Scientist: The target is a BON domain-containing protein from Betaproteobacteria.

Target sequence: MKMQLHALPFDSQIRVLKAVDDQIITAKIQTALVQHESMQHAFIHVQTFAGGVELTGWVSKAAQKQLAVALAADIQGVSYVVNNLSVRG

Starting minibinder: SRVTVEMKDDKKNNEAIFIVTMGDDDGNDDDYKQIVFKMPKSSKETLEKSFEILRILVIRMLADMSEDEIEKVLEELEERFEKVLEEVNN

The predicted pose of the binder on its target:
């Protein structure tokens, strides 16, 4: 069956609901990053859109770069993570 | 630049996990970009929609590479996706 497009009479309502979900996902990711003992001295910006997450900013150790992706990917509602973190000692 | 494509099966969540990494070949483990994509195996339609998103993300990540290099990566990505699609088909 080919993709079937239904009328989207609630498009604006759907976008508002997705925006609230994104804010919750962002907050959960930020909390996980702040609370993890191995994520000290990291400066991470988290941006979430429609369940996709982008991580930008700096970490002090290469291991933190890998851990940040794992913590973000484990949050419920996250479909993908784009890891654009830089390592700066 | 070097690009790797990995796929893992997450049976707990019924997802295929695609990992696409772009970085240097030879010892700079720190300077890479990466996509970790959780692709639900709930239906063909969901897989196809998810793959379109993954394709767009990969093209954006590889935007500075030559067209030939991008095409090779997309072909590998498509081959792995076809295997996932076959698993959902009876």
């Amino acid at each position: 069956m080919k993709m079937q497009l239904h009328a989207l009479p609630f498009d604006s309502q759907i976008r508002v609901l997705k925006a609230v979900d994104d804010q919750i996902i962002t907050a959960k990711i930020q909390t996980a990053l702040v609370q993890h003992e191995s994520m000290q001295h990291a400066f991470i910006h988290v941006q979430t859109f429609a369940g996709g997450v982008e991580l930008t900013g700096w970490v002090s150790k290469a291991a933190q770069k890998q851990l940040a992706v794992a913590l973000a990917a484990d949050i419920q509602g996250v479909s993908y993570v784009v890891n654009n973190l830089s390592v700066r000692g | 630049s070097r690009v790797t494509v990995e796929m893992k099966d997450d049976k707990k969540n019924n997802e295929a996990i695609f990992i696409v990494t772009m970085g240097d070949d030879d010892g700079n483990d720190d300077d890479y970009k990466q996509i970790v994509f959780k692709m639900p195996k709930s239906s063909k339609e969901t897989l196809e929609k998810s793959f379109e998103i993954l394709r767009i993300l990969v093209i954006r990540m590889l935007a500075d590479m030559s067209e030939d290099e991008i095409e090779k990566v997309l072909e590998e990505l498509e081959e792995r996706f076809e295997k996932v699609l076959e698993e959902v088909n009876n």

All structures and binding effects here are computed rather than measured.

What happens with E48R+F51L in the binder?

Colleague: The modelled interface improves, and this variant becomes the incumbent. Both positions lie in the binder's first helix, and neither keeps up contact with the target before or after. The contacts don't explain the gain, and neither edit can be credited alone.

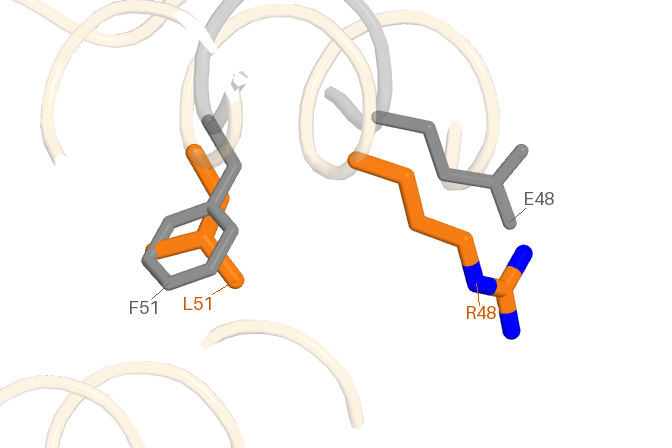
E48R+F51L, with no target residue near enough to draw; close-ups show old side chains in gray, new ones in orange and target residues in blue. Each close-up shows one of several predicted models, with close polar atoms joined by dashes; the discussion ignores those that don't recur across predictions.

Scientist: What does K33A+L57D do to that incumbent?

Colleague: It is predicted to destabilize the complex severely, and the binder can no longer be placed reliably. In the incumbent, K33 on the third strand grazes target N83 and N84, while L57 in the first helix rests against target Y80. Aspartate puts a charge where a hydrophobic side chain met an aromatic ring, a plausible cause, though K33A may contribute.

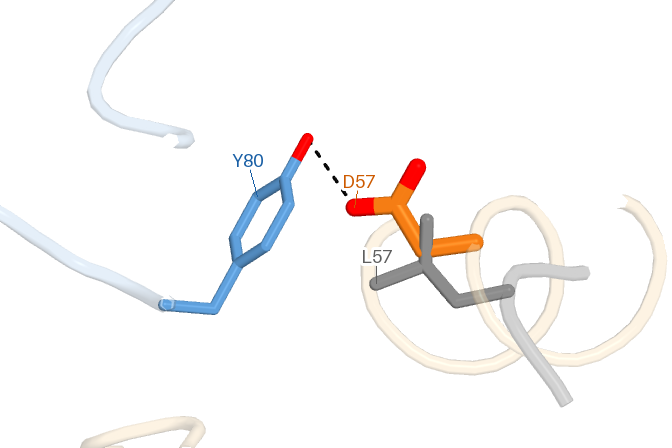
L57D beside target Y80.

Scientist: And I35V+L57V?

Colleague: Predicted binding is essentially unchanged, so the incumbent stays. On the third strand, V35 brushes target V81 and V82 just as isoleucine did, and V57 still leans on target Y80. Each side chain shrinks a little but remains branched and hydrophobic, which seems to suffice.

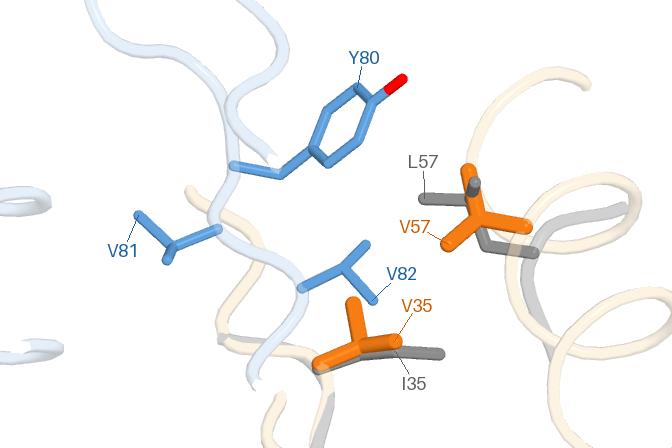
I35V+L57V with target Y80, V81 and V82.

Scientist: How does Y32W+L57A fare?

Colleague: The modelled interface deteriorates sharply. In the binder's loop, W32 keeps tyrosine's hydrogen bond to target K65, made through the backbone, and its side-chain contact there. It also reaches target Q66 and N83, and binder K33 settles against target N84. But A57 hardly reaches target Y80. Losing that hydrophobic support may outweigh the additions, or tryptophan may itself fit poorly.

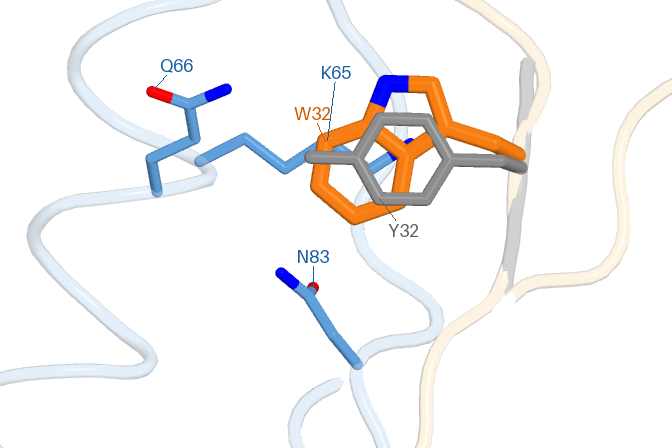
Y32W with target K65, Q66 and N83, the old binder laid onto the new pose.

Scientist: What about D30A+Y32I?

Colleague: That pair is predicted to diminish binding greatly. Both loop positions retain their backbone hydrogen bonds to target K65, and A30 lies against target V87 as aspartate did. However, I32 loses tyrosine's side-chain contact with K65. A flat ring may suit lysine's long hydrocarbon stem better, though removing a negative charge near that lysine could also matter.

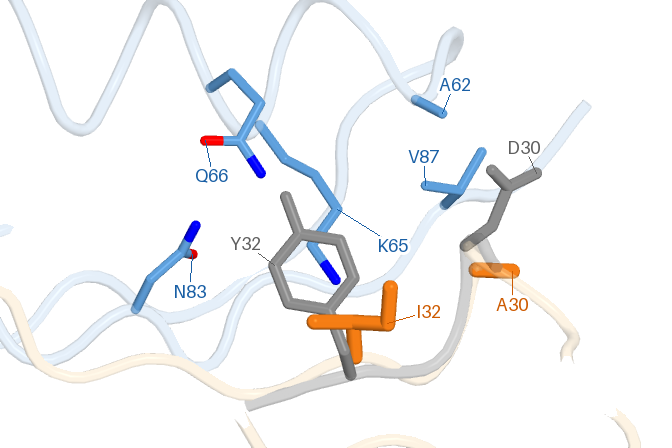
D30A+Y32I with target A62, K65, Q66, N83 and V87.

Scientist: Suppose we take F37V+L57F.

Colleague: The modelled interface deteriorates badly, leaving no trustworthy binding arrangement. In the incumbent, F37 on the third strand and L57 on the helix both meet target Y80. Moving the aromatic ring from one to the other could leave a gap at 37 and crowding at 57, but that is only an inference.

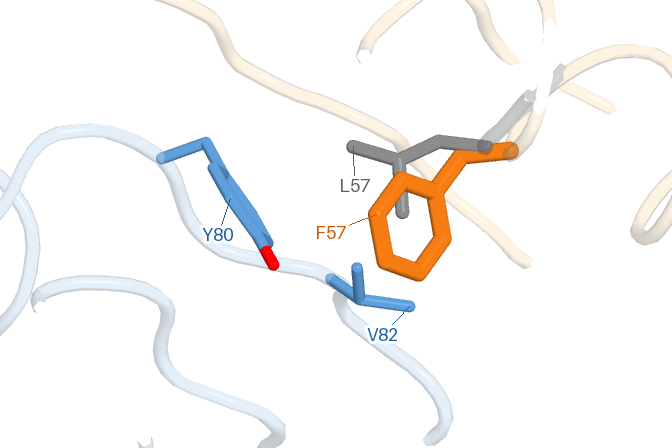
L57F with target Y80 and V82, the variant laid onto the earlier design's pose.

Scientist: What comes of D30L+K38A?

Colleague: It is predicted to destabilize the complex strongly, and the binder's position becomes uncertain. The incumbent's K38, on the third strand, hydrogen-bonds to the backbone of target A73 and V78, lies along target S79 and pairs with its backbone. Alanine has neither the reach nor the amino group for those side-chain bonds. D30L also alters the loop beside target K65 and V87, so the blame may be shared.

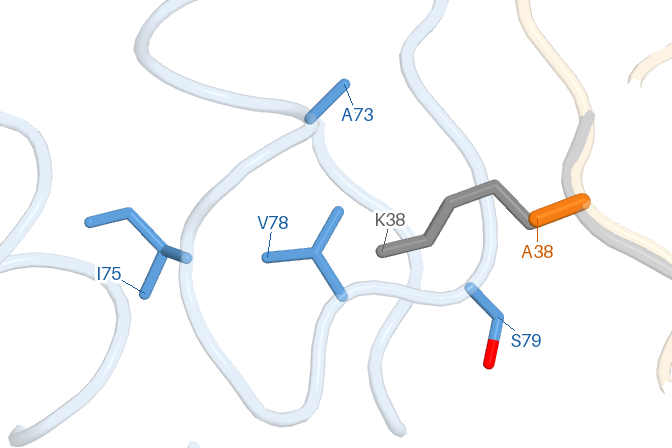
K38A with target A73, I75, V78 and S79, the variant laid onto the earlier design's pose.

Scientist: And Y32Q+F37E?

Colleague: Binding is predicted to diminish steeply, with no dependable model of the complex. The binder gives up the rings that lay against target K65 and Y80 for polar side chains. Glutamate seems a poor partner for Y80, since covering a charge costs favorable interactions with water, but the edits can't be separated.

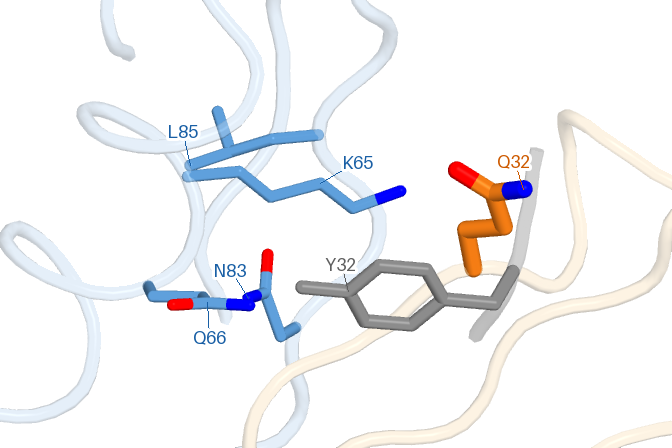
Y32Q with target K65, Q66, N83 and L85, the variant laid onto the earlier design's pose.

Scientist: How about Y32L+F37Q at the same positions?

Colleague: The modelled interface deteriorates. L32 keeps the backbone hydrogen bond to target K65 but loses the side-chain contact, as isoleucine did. Q37 still meets target Y80 and adds a hydrogen bond to the backbone of target S79. Binder D30 gains a backbone pairing with target V87, and binder I53 touches Y80. These additions apparently don't compensate for the missing rings.

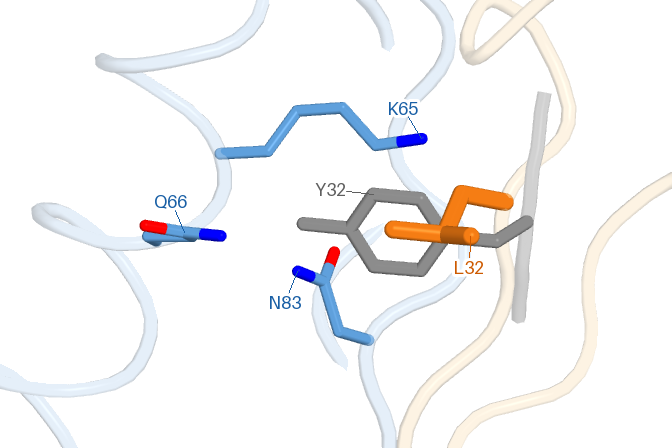
Y32L with target K65, Q66 and N83.

Scientist: Where does D30W+K38N leave us?

Colleague: With a large predicted destabilization of the complex and no reliable placement. Asparagine can donate hydrogen bonds, but it is uncharged and may be too short to reach the backbone of target A73 and V78 as lysine did. Tryptophan also brings considerable bulk to the loop by target K65 and V87. Either could be responsible.

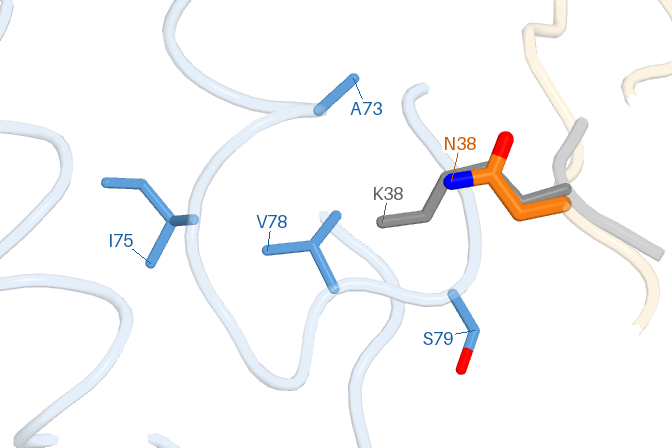
K38N with target A73, I75, V78 and S79.

Scientist: What does Y32Q+K38S give?

Colleague: It is predicted to diminish binding drastically, and the model settles on no convincing arrangement. The binder loses the ring against target K65 along with the lysine reaching target A73 and V78. Small, polar serine probably cannot span that distance, although Y32Q could account for the loss too.

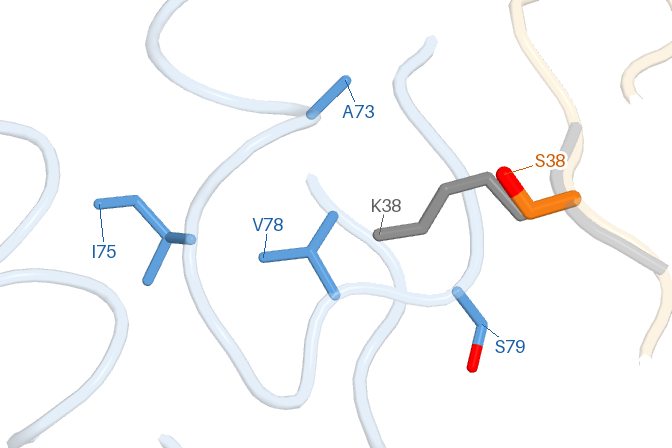
K38S with target A73, I75, V78 and S79, the variant laid onto the earlier design's pose.

Scientist: What about M22H+K33S?

Colleague: This pair is predicted to stabilize the complex, and it becomes the incumbent, retaining E48R+F51L. Where K33 only skimmed target N83 and N84, S33 forms a hydrogen bond to N84. A short hydroxyl side chain suits a nearby asparagine and has less flexibility to give up than lysine. Position 22, on the second strand, has no lasting target contact with either residue. The new bond is a plausible explanation, but M22H could help indirectly.

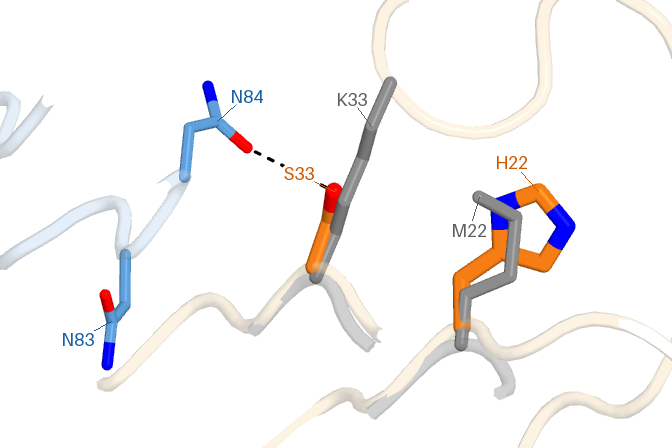
M22H+K33S, with target N83 and N84.

Scientist: How does Q34T+F37M compare with the new incumbent?

Colleague: The modelled interface deteriorates. On the third strand, T34 preserves glutamine's backbone pairing with target N83, and M37 still contacts target Y80. Binder I53 also meets Y80, and binder L57 reaches target V82. No lost contact explains the decline; flexible methionine may simply fit Y80 less well than a flat ring does.

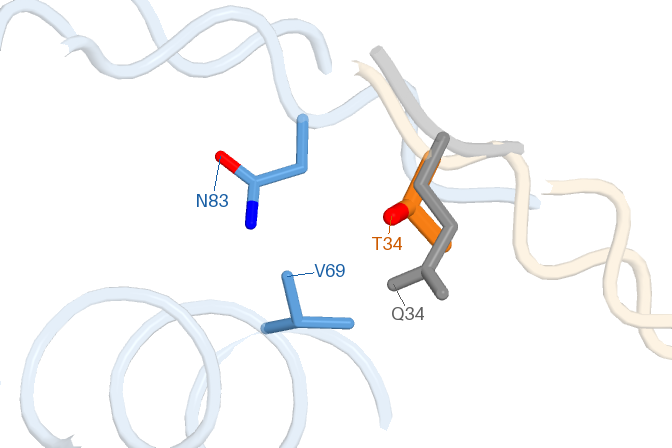
Q34T with target V69 and N83.

Scientist: And M7A+E87K?

Colleague: The modelled interface holds steady, and the incumbent stays. Position 7 is on the binder's first strand and 87 is in its second helix. Neither engages the target consistently before or after, which fits the lack of effect.

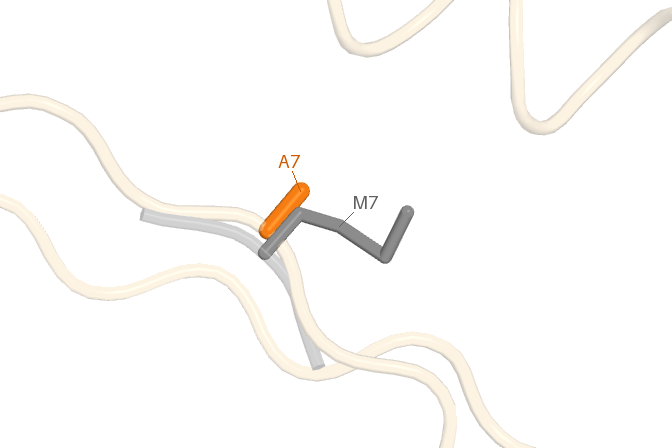
M7A, with no target residue near enough to draw.

Scientist: What if it is E86A+E87K?

Colleague: Predicted binding stays about level, so neither edit is carried forward. The binder's second helix loses two negative charges and gains a positive one, but these positions form no persistent target contacts either way. Charge here seems to matter little.

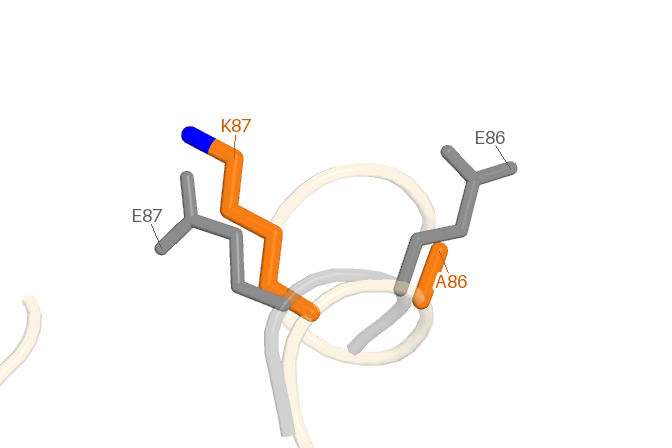
E86A+E87K, with no target residue close enough to show.

Scientist: What happens with M7A+F37I?

Colleague: It is predicted to destabilize the complex. A7 remains out of the interface, while I37 takes over phenylalanine's contact with target Y80, joined by binder I53. Since M7A appeared harmless alongside E87K, F37I is the likelier cause. Isoleucine is hydrophobic but offers no broad aromatic face.

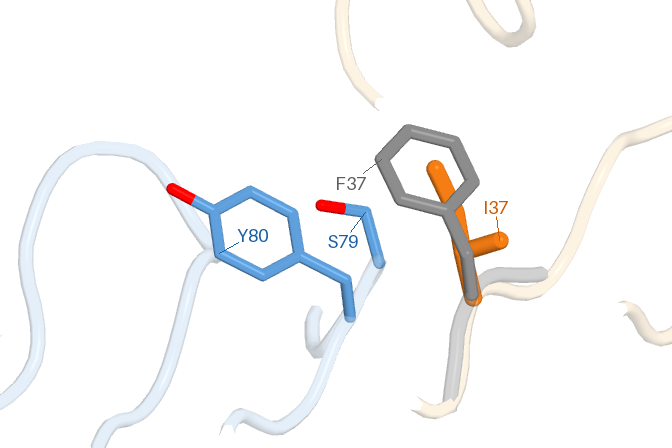
F37I with target S79 and Y80.

Scientist: And F37I+I59T?

Colleague: The modelled interface deteriorates here too. Position 59, in the first helix, has no sustained target contact as isoleucine or threonine. Binder I37 and I53 again meet target Y80. The same decline with a different companion edit strengthens the inference that position 37 prefers phenylalanine.

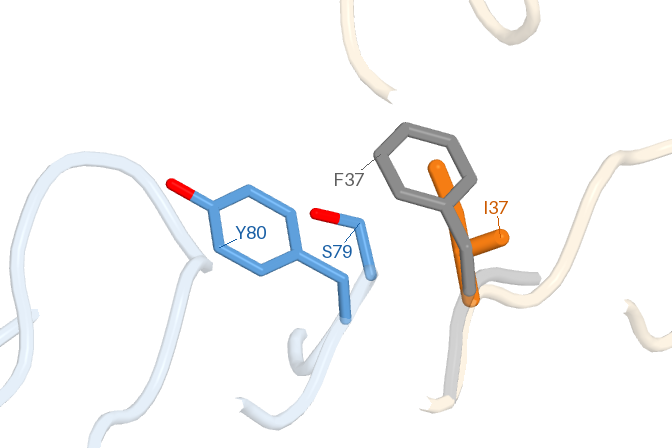
F37I near target S79 and Y80.

Scientist: How does D30A+L57A do?

Colleague: It is predicted to diminish binding substantially. A30 keeps the backbone hydrogen bond to target K65 and the contact with target V87, and this time A57 still touches target Y80, so the contacts alone don't explain it. Less hydrophobic surface at 57 or the missing charge at 30 might. Each edit also appeared in an earlier large loss, but never alone.

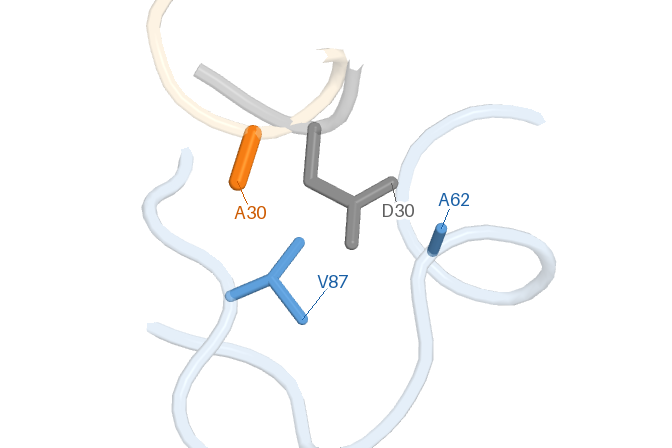
D30A with target A62 and V87.

Scientist: Which design is best overall?

Colleague: The incumbent, carrying M22H+K33S+E48R+F51L. It is predicted to boost binding over the start, and its interface is modelled with confidence.

Final sequence: SRVTVEMKDDKKNNEAIFIVTHGDDDGNDDDYSQIVFKMPKSSKETLRKSLEILRILVIRMLADMSEDEIEKVLEELEERFEKVLEEVNN

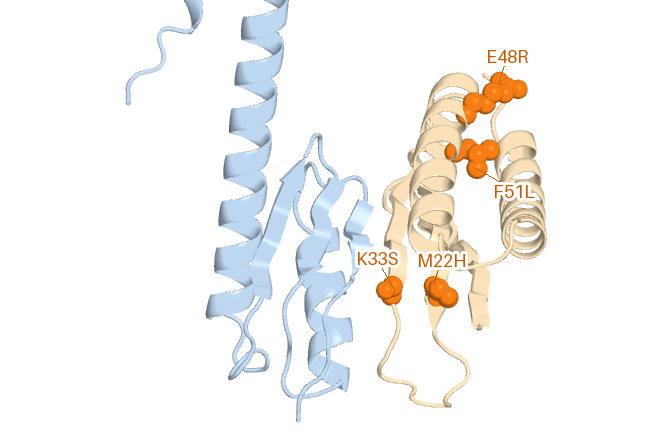
The whole final complex, with the target pale blue, the binder pale orange and side chains that differ from the start as orange spheres.

Scientist: So what does this target want from a binder?

Colleague: The predictions favor a strand running alongside the target's, with binder Q34, V36 and K38 pairing backbone to backbone with target N83, V81 and S79. Hydrophobic V36 also covers target V69. Around target Y80, they favor phenylalanine at binder position 37 and a medium-sized hydrophobic residue at 57, leucine or valine.

At one end of that strand, they favor lysine at 38, long enough to reach the backbone of target A73 and V78. At the other, they favor serine at 33 for target N84, with Y32 and D30 holding the loop against target K65 and V87. Because edits came in pairs, these preferences are inferred, and the one for D30 is especially uncertain.

The predictions argue against shortening K38, removing the ring at 32 or 37, or putting alanine, aspartate or phenylalanine at 57. Extra contacts are no guarantee either: several variants add some and still diminish predicted binding.